Side-chain swaps in an antibody Fv against an XRE family regulator

The starting design was an antibody Fv, modelled with its heavy-chain and light-chain loops lying across the helices and connecting loops of a putative XRE family transcriptional regulator from Actinomycetes.

Target sequence: MAPPGIGRLIRLARQRRGLSQYQVADALASCSGNHCVDRNRVARWERGGRVPDPYWRHWLGLVLELPRGRLDQAARISYAQRDYYGRIRR

Starting design: VH: EVQLVESGGGLVQPGGSLRLSCAASGFTFSDYGMSWVRQAPGKGPEWVANINLNGNYIHYVDSVKGRFTISRDNAKNSLYLQMNSLRAEDTAVYYCARKFYGGGLLQYWGQGTLVTVSS VL: DIQMTQSPSSLSASVGDRVTVTCRASEFIEYFLNWYQQKPGKAPKVLIYAASKLHSGVPSRFSGSGSGTDFTLTISSLQPEDFATYYCQQTYDLPYTFGQGTKLEIK

Predicted starting complex, target first:
Amino acid sequence: MAPPGIGRLIRLARQRRGLSQYQVADALASCSGNHCVDRNRVARWERGGRVPDPYWRHWLGLVLELPRGRLDQAARISYAQRDYYGRIRR
Amino acid sequence: EVQLVESGGGLVQPGGSLRLSCAASGFTFSDYGMSWVRQAPGKGPEWVANINLNGNYIHYVDSVKGRFTISRDNAKNSLYLQMNSLRAEDTAVYYCARKFYGGGLLQYWGQGTLVTVSS
Amino acid sequence: DIQMTQSPSSLSASVGDRVTVTCRASEFIEYFLNWYQQKPGKAPKVLIYAASKLHSGVPSRFSGSGSGTDFTLTISSLQPEDFATYYCQQTYDLPYTFGQGTKLEIK
């Protein structure tokens, strides 16, 4: 069984806390002071269209109550998945 | 302006019950998780309970599990704490607090309501 | 449960002094550490979150540092309104726990 990537981890943590993607984006913007995050960006992270970088993983850890190491491991899994699909050239 | 106003505190005998209320205004109440925090006289704060924005994710400190129930009514912008089987060690000022980041940060606090449990 | 130990328990200082308060966690808590200020008869007010991030509206003379288990709150030039009790709080694991407080008094 392949372990889940960071997008699934984020979605499950958000859903367990009863938060919308908008609420996560608002919390990230408020606690970081960086308004370059919106609901669409959170949705893209969850669907696996982008992997949140180390900067956003810091704030995601705070907002979703996830240890940084767990987020970093999930990000490595997601990068490996993207590299595999890129080689397939669909 | 964010405002949180607690009520329902008072003097009660051991084994008794009280229901605390917290009226919220100045923000969209249904967008935020909430906490109850208590502070015994001369002591630091103690986290009591969390509830998420729709009420389906709840946690308690062990000392109150089975005795206290946190709840919310988003239509009334209100948070509640039902306290049963009260003990002397439950004596404290009880604060309603708004969580902002989901990470236990208690961004805004009410002024508190005093609960005294004594015979 | 994660225990939070503050030092010192109380401190006397003069206006203009640089003040340092420490907080130690009994376990590794990364940066999940907040600082609160409480004045008599009032609810606590947040100063610092995520160990070092200044909360909105808090004067820049307040700063936080540390990670892991050892954390510091610094007031670079003490003002009359800064005489209060200061609490640290970990939010790494449930139950969220507070330190016992540091009371800062005027000399």

Every structure and binding verdict here was a prediction from a modelled interface, not a measurement. Numbering runs sequentially along each chain, not by an antibody scheme, and residues without a heavy-chain or light-chain label belong to the target.

The heavy chain covered target R16 to L19, Q23 and S30, while the light chain lay against C31, H58, W59, G61, L62 and R68. Both reached target E65, through a salt bridge from heavy-chain K99 and a hydrogen bond from light-chain Y96.

The first mutant combined heavy-chain D31→N with light-chain F32→R. The aspartate had hydrogen-bonded to target Q23, and the phenylalanine had rested on G61 and L62. After these swaps, the binder showed a large gain in predicted affinity and became the current lead. The asparagine only grazed Q23, but the arginine bonded to the backbone of G61 and L66, while light-chain Y31 gained contact with L62 and light-chain A50 with W59. Arginine suits exposed carbonyls near a helix end, a plausible explanation, although neither swap was tested alone.

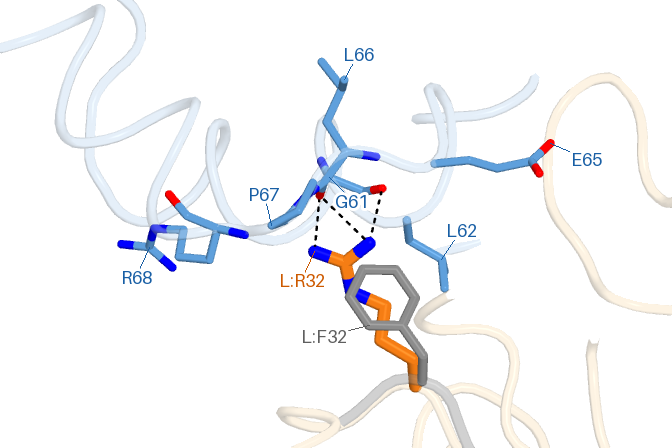
Light-chain F32→R near target G61, L62 and L66, with the old side chain gray, the new one orange and target residues blue. These views use one predicted model apiece and draw its polar contacts as dashes; the text goes by what most predictions agree on, which may be fewer bonds.

The next mutant carried heavy-chain K99→Y and Y101→K. The original lysine had paired with target E65, and the original tyrosine had bonded to D26 and touched A27. For predicted binding, the pair was highly detrimental. The mutant could not be placed reliably on the target, so blaming the loss of the salt bridge remained a guess.

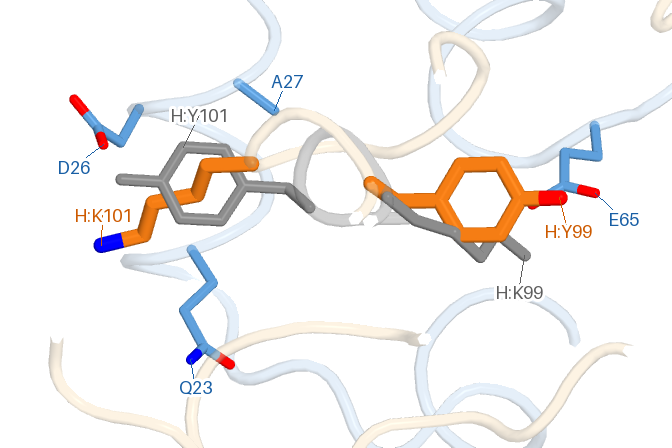
Heavy-chain K99→Y and Y101→K, overlaid on the earlier pose near target D26, A27 and E65.

Light-chain Y31→F and K53→R followed. The tyrosine had lain against target H58 and L62 and bonded to their backbone; the lysine had bonded to the S32 backbone and touched W59. The outcome was a predicted gain in binding, and both swaps were kept. The phenylalanine nestled against H58, W59 and L62, and the arginine added a bond to the C31 backbone. This largely nonpolar patch apparently did not need the hydroxyl, though credit could not be divided.

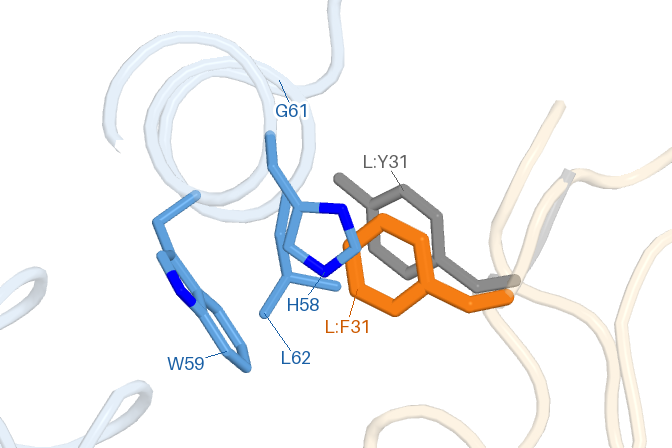
Light-chain Y31→F beside target H58, W59 and L62.

Heavy-chain L53→Y replaced a leucine that sat on target G18. The computed verdict was that it strongly destabilized binding. The tyrosine still met G18, but heavy-chain N52 lost its hold on R17 and heavy-chain Y101 its bond to D26. The larger ring probably displaced the surrounding loops.

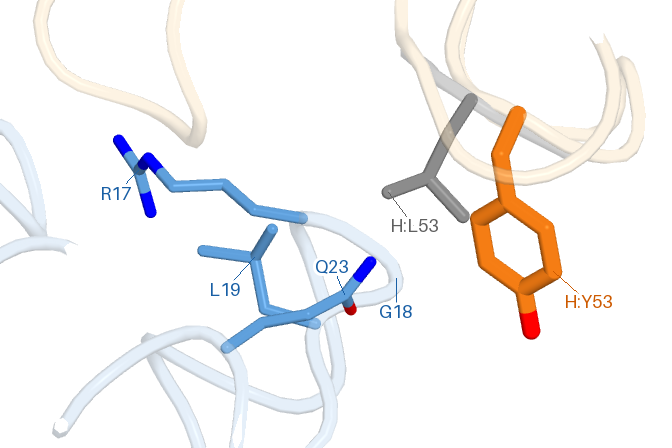
Heavy-chain L53→Y beside target R17, G18 and L19.

Heavy-chain Y101→R came with light-chain F31→L. The tyrosine had engaged target D26 and A27, and the phenylalanine H58, W59 and L62. Set against the current lead, this mutant was a weaker predicted binder. The arginine formed a salt bridge with D26 but gave up the ring's packing, and the leucine reached only H58. A new charge pair seemingly could not repay the lost aromatic surface.

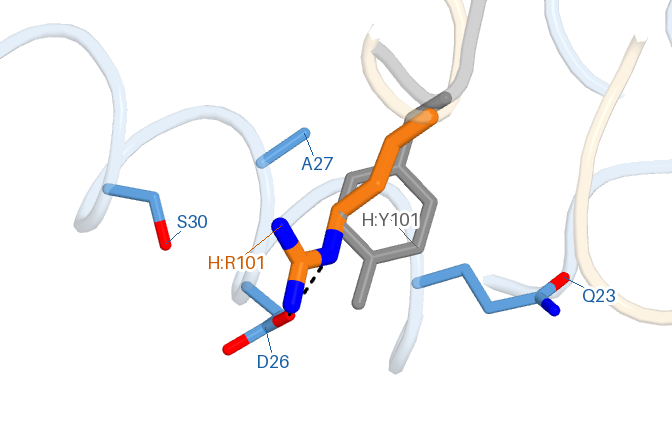
Heavy-chain Y101→R near target Q23, D26 and A27.

Light-chain R53→H changed an arginine that bonded to the backbone of target C31 and S32 and leaned on W59. Predicted affinity was neither clearly raised nor lowered, and the arginine stayed. Histidine kept only the W59 contact, suggesting that those backbone bonds added little.

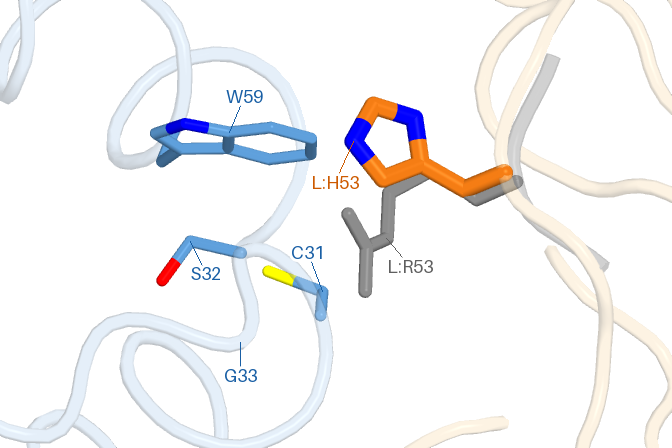
Light-chain R53→H near target C31, S32 and W59.

Heavy-chain N52→Y altered a CDR-H2 residue that touched target R17 and bonded to its backbone. After the swap, modelled affinity rose, making this the current lead. The tyrosine spanned R17 and E65 and hydrogen-bonded to the latter. Heavy-chain L53 gained a backbone-to-backbone bond with R17 and contact with L19, and heavy-chain N31 bonded to Q23. Bridging the two target segments probably helped seat the heavy chain.

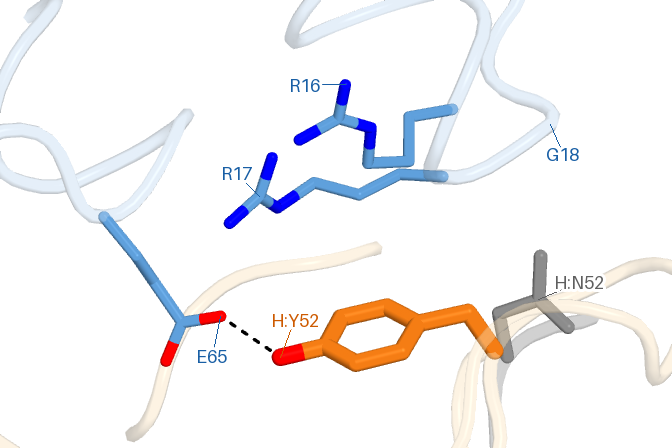
Heavy-chain N52→Y near target R17 and E65.

Heavy-chain Y52→L then exchanged that ring between target R17 and E65 for an aliphatic side chain. As far as predicted binding went, the swap was detrimental. Leucine touched R17 but not E65, and the neighbouring bonds to R17 and Q23 disappeared. Tyrosine's reach and hydroxyl therefore seemed to matter beyond simple hydrophobicity.

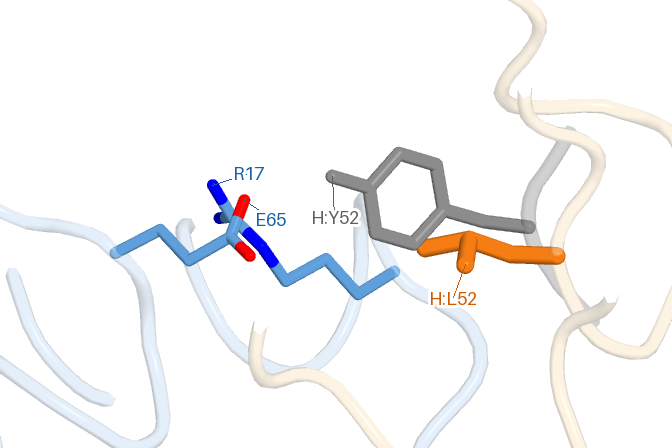
Heavy-chain Y52→L beside target R17 and E65.

In CDR-H3, heavy-chain F100→S and G103→V were tried together. The phenylalanine had covered target A27, S30 and C31, while the glycine had only brushed L62, V63 and E65. The outcome was a predicted loss of binding. Valine settled against L62 and V63, but serine found no lasting partner, and heavy-chain bonds to R17 and D26 were lost. The missing ring, crowding by valine, or both could have been responsible.

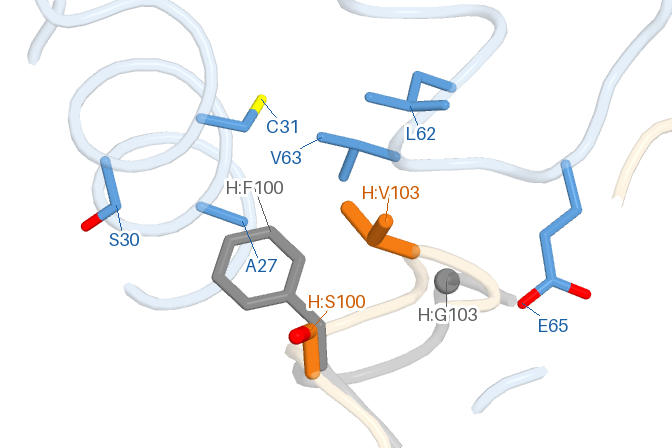
Heavy-chain F100→S and G103→V near target A27, S30, C31, L62 and V63.

Heavy-chain F100→D and light-chain F31→W replaced the rings lying on target A27, S30 and C31 and on H58 and L62, respectively. The pair was predicted to destabilize binding. Tryptophan kept its patch and added a bond to H58, but aspartate made no stable contact, and light-chain R53 lost its bond to C31. Suspicion again fell on removing heavy-chain F100, though that change was not isolated.

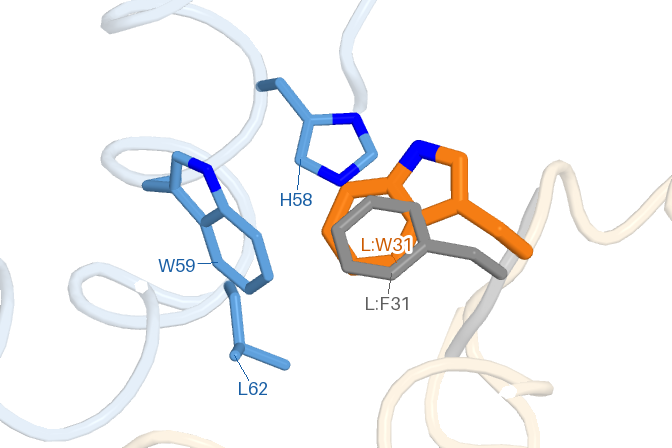
Light-chain F31→W beside target H58, W59 and L62.

Light-chain E30→D and R32→F changed CDR-L1. The glutamate had lain along target R68 and bonded to its backbone, and the arginine had bonded to the backbone of G61 and L66. This mutant was expected to bind more weakly than the current lead. The shorter aspartate scarcely reached R68, and phenylalanine touched G61 and L62 without hydrogen bonding. These losses apparently outweighed a new bond from the heavy-chain G104 backbone to E65.

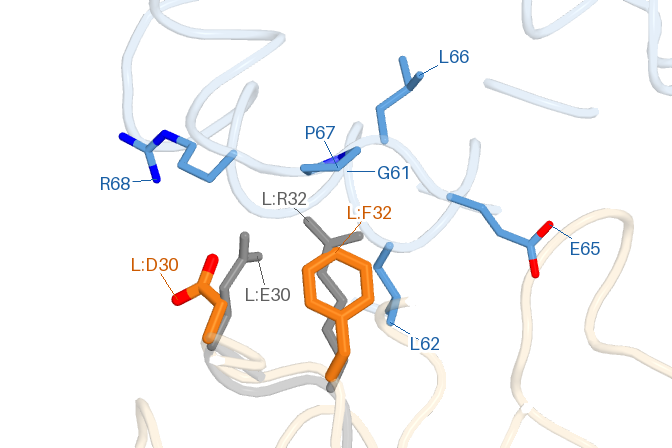
Light-chain E30→D and R32→F near target G61, L62, L66 and R68.

Heavy-chain Y52→R was paired with light-chain R53→D. The tyrosine had bridged target R17 and E65, and the original arginine had met C31, S32 and W59. Relative to the current lead, predicted affinity was sharply lowered. No dependable binding arrangement emerged, so contacts could not explain the result, although an arginine facing R17 might have been repelled.

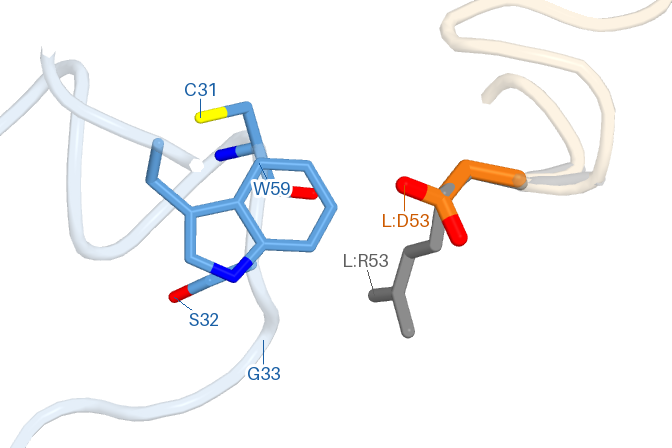
Light-chain R53→D, overlaid on the earlier pose near target C31, S32 and W59.

Another mutant joined heavy-chain Y101→D with light-chain E30→M. The tyrosine had rested on target Q23 and A27 and bonded to D26, while the glutamate had held R68. After these swaps, the binder showed a large loss in computed affinity. Aspartate touched only A27, methionine met R68 without the backbone bond, and heavy-chain F100 slipped off A27. Placing a carboxylate near acidic D26 may have compounded the loss of hydrogen bonds.

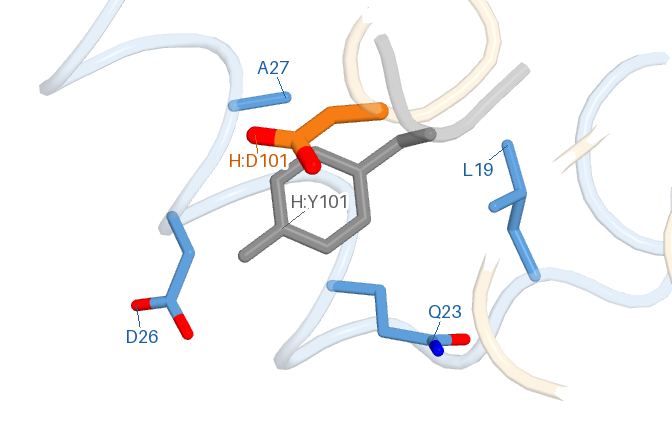
Heavy-chain Y101→D near target Q23, D26 and A27.

Heavy-chain Y52→D and Y57→W replaced tyrosines touching target R17 and E65, and R16 and R17, respectively. For modelled binding, the combination was severely detrimental. Tryptophan preserved its predecessor's contacts, but aspartate merely skimmed R17 and G18. Heavy-chain L53 lost its backbone bond, and light-chain E30 its packing against R68. A short acid was probably ill suited to reaching acidic E65, though tryptophan could not be cleared.

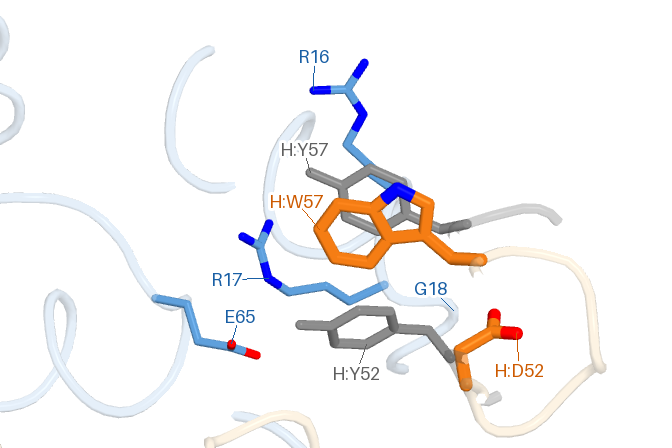
Heavy-chain Y52→D and Y57→W near target R16, R17, G18 and E65.

Heavy-chain L53→W accompanied the framework swap light-chain Y49→W. The leucine had covered target G18 and L19, with its backbone bonded to R17, and the tyrosine had bonded to the backbone of S30 and C31. The outcome was a large predicted loss of binding. The heavy-chain tryptophan lay on R17 to L19 and the light-chain one on C31, but those bonds vanished. Heavy-chain N31 also lost its bond to Q23, and heavy-chain F100 left A27 and S30. The extra bulk may have wedged the surfaces apart.

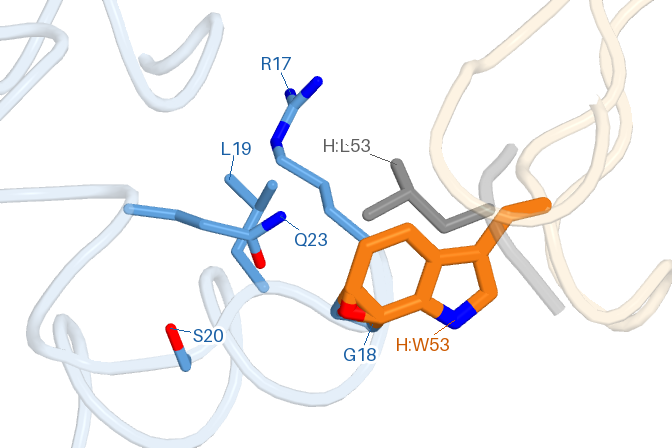
Heavy-chain L53→W beside target R17, G18 and L19.

The best design overall carried heavy-chain D31→N and N52→Y with light-chain Y31→F, F32→R and K53→R. It was predicted to bind far better than the start, with a confidently modelled interface.

Final design: VH: EVQLVESGGGLVQPGGSLRLSCAASGFTFSNYGMSWVRQAPGKGPEWVANIYLNGNYIHYVDSVKGRFTISRDNAKNSLYLQMNSLRAEDTAVYYCARKFYGGGLLQYWGQGTLVTVSS VL: DIQMTQSPSSLSASVGDRVTVTCRASEFIEFRLNWYQQKPGKAPKVLIYAASRLHSGVPSRFSGSGSGTDFTLTISSLQPEDFATYYCQQTYDLPYTFGQGTKLEIK

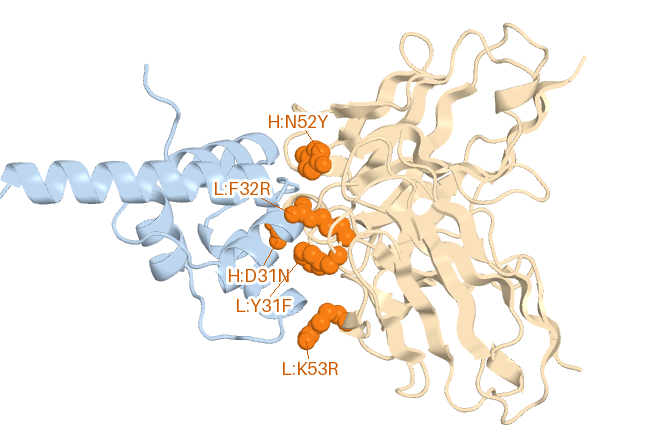
The whole final complex, with the target pale blue, the binder pale orange and side chains that differ from the start as orange spheres.

The predictions most directly favored tyrosine at heavy-chain 52, bridging target R17 and E65, beside a modestly sized leucine at heavy-chain 53. Paired swaps also pointed to keeping heavy-chain K99 against E65, heavy-chain F100 and Y101 on the helix around A27, and light-chain F31 on H58 and L62. They likewise favored side chains able to hydrogen-bond to the target's backbone, namely light-chain E30, R32 and Y49, whereas light-chain 53 accepted arginine or histidine against W59. The predictions argued against bulky rings at heavy-chain 53, acids at heavy-chain 52, 100 or 101, and trading well-seated aromatic rings for small or charged side chains.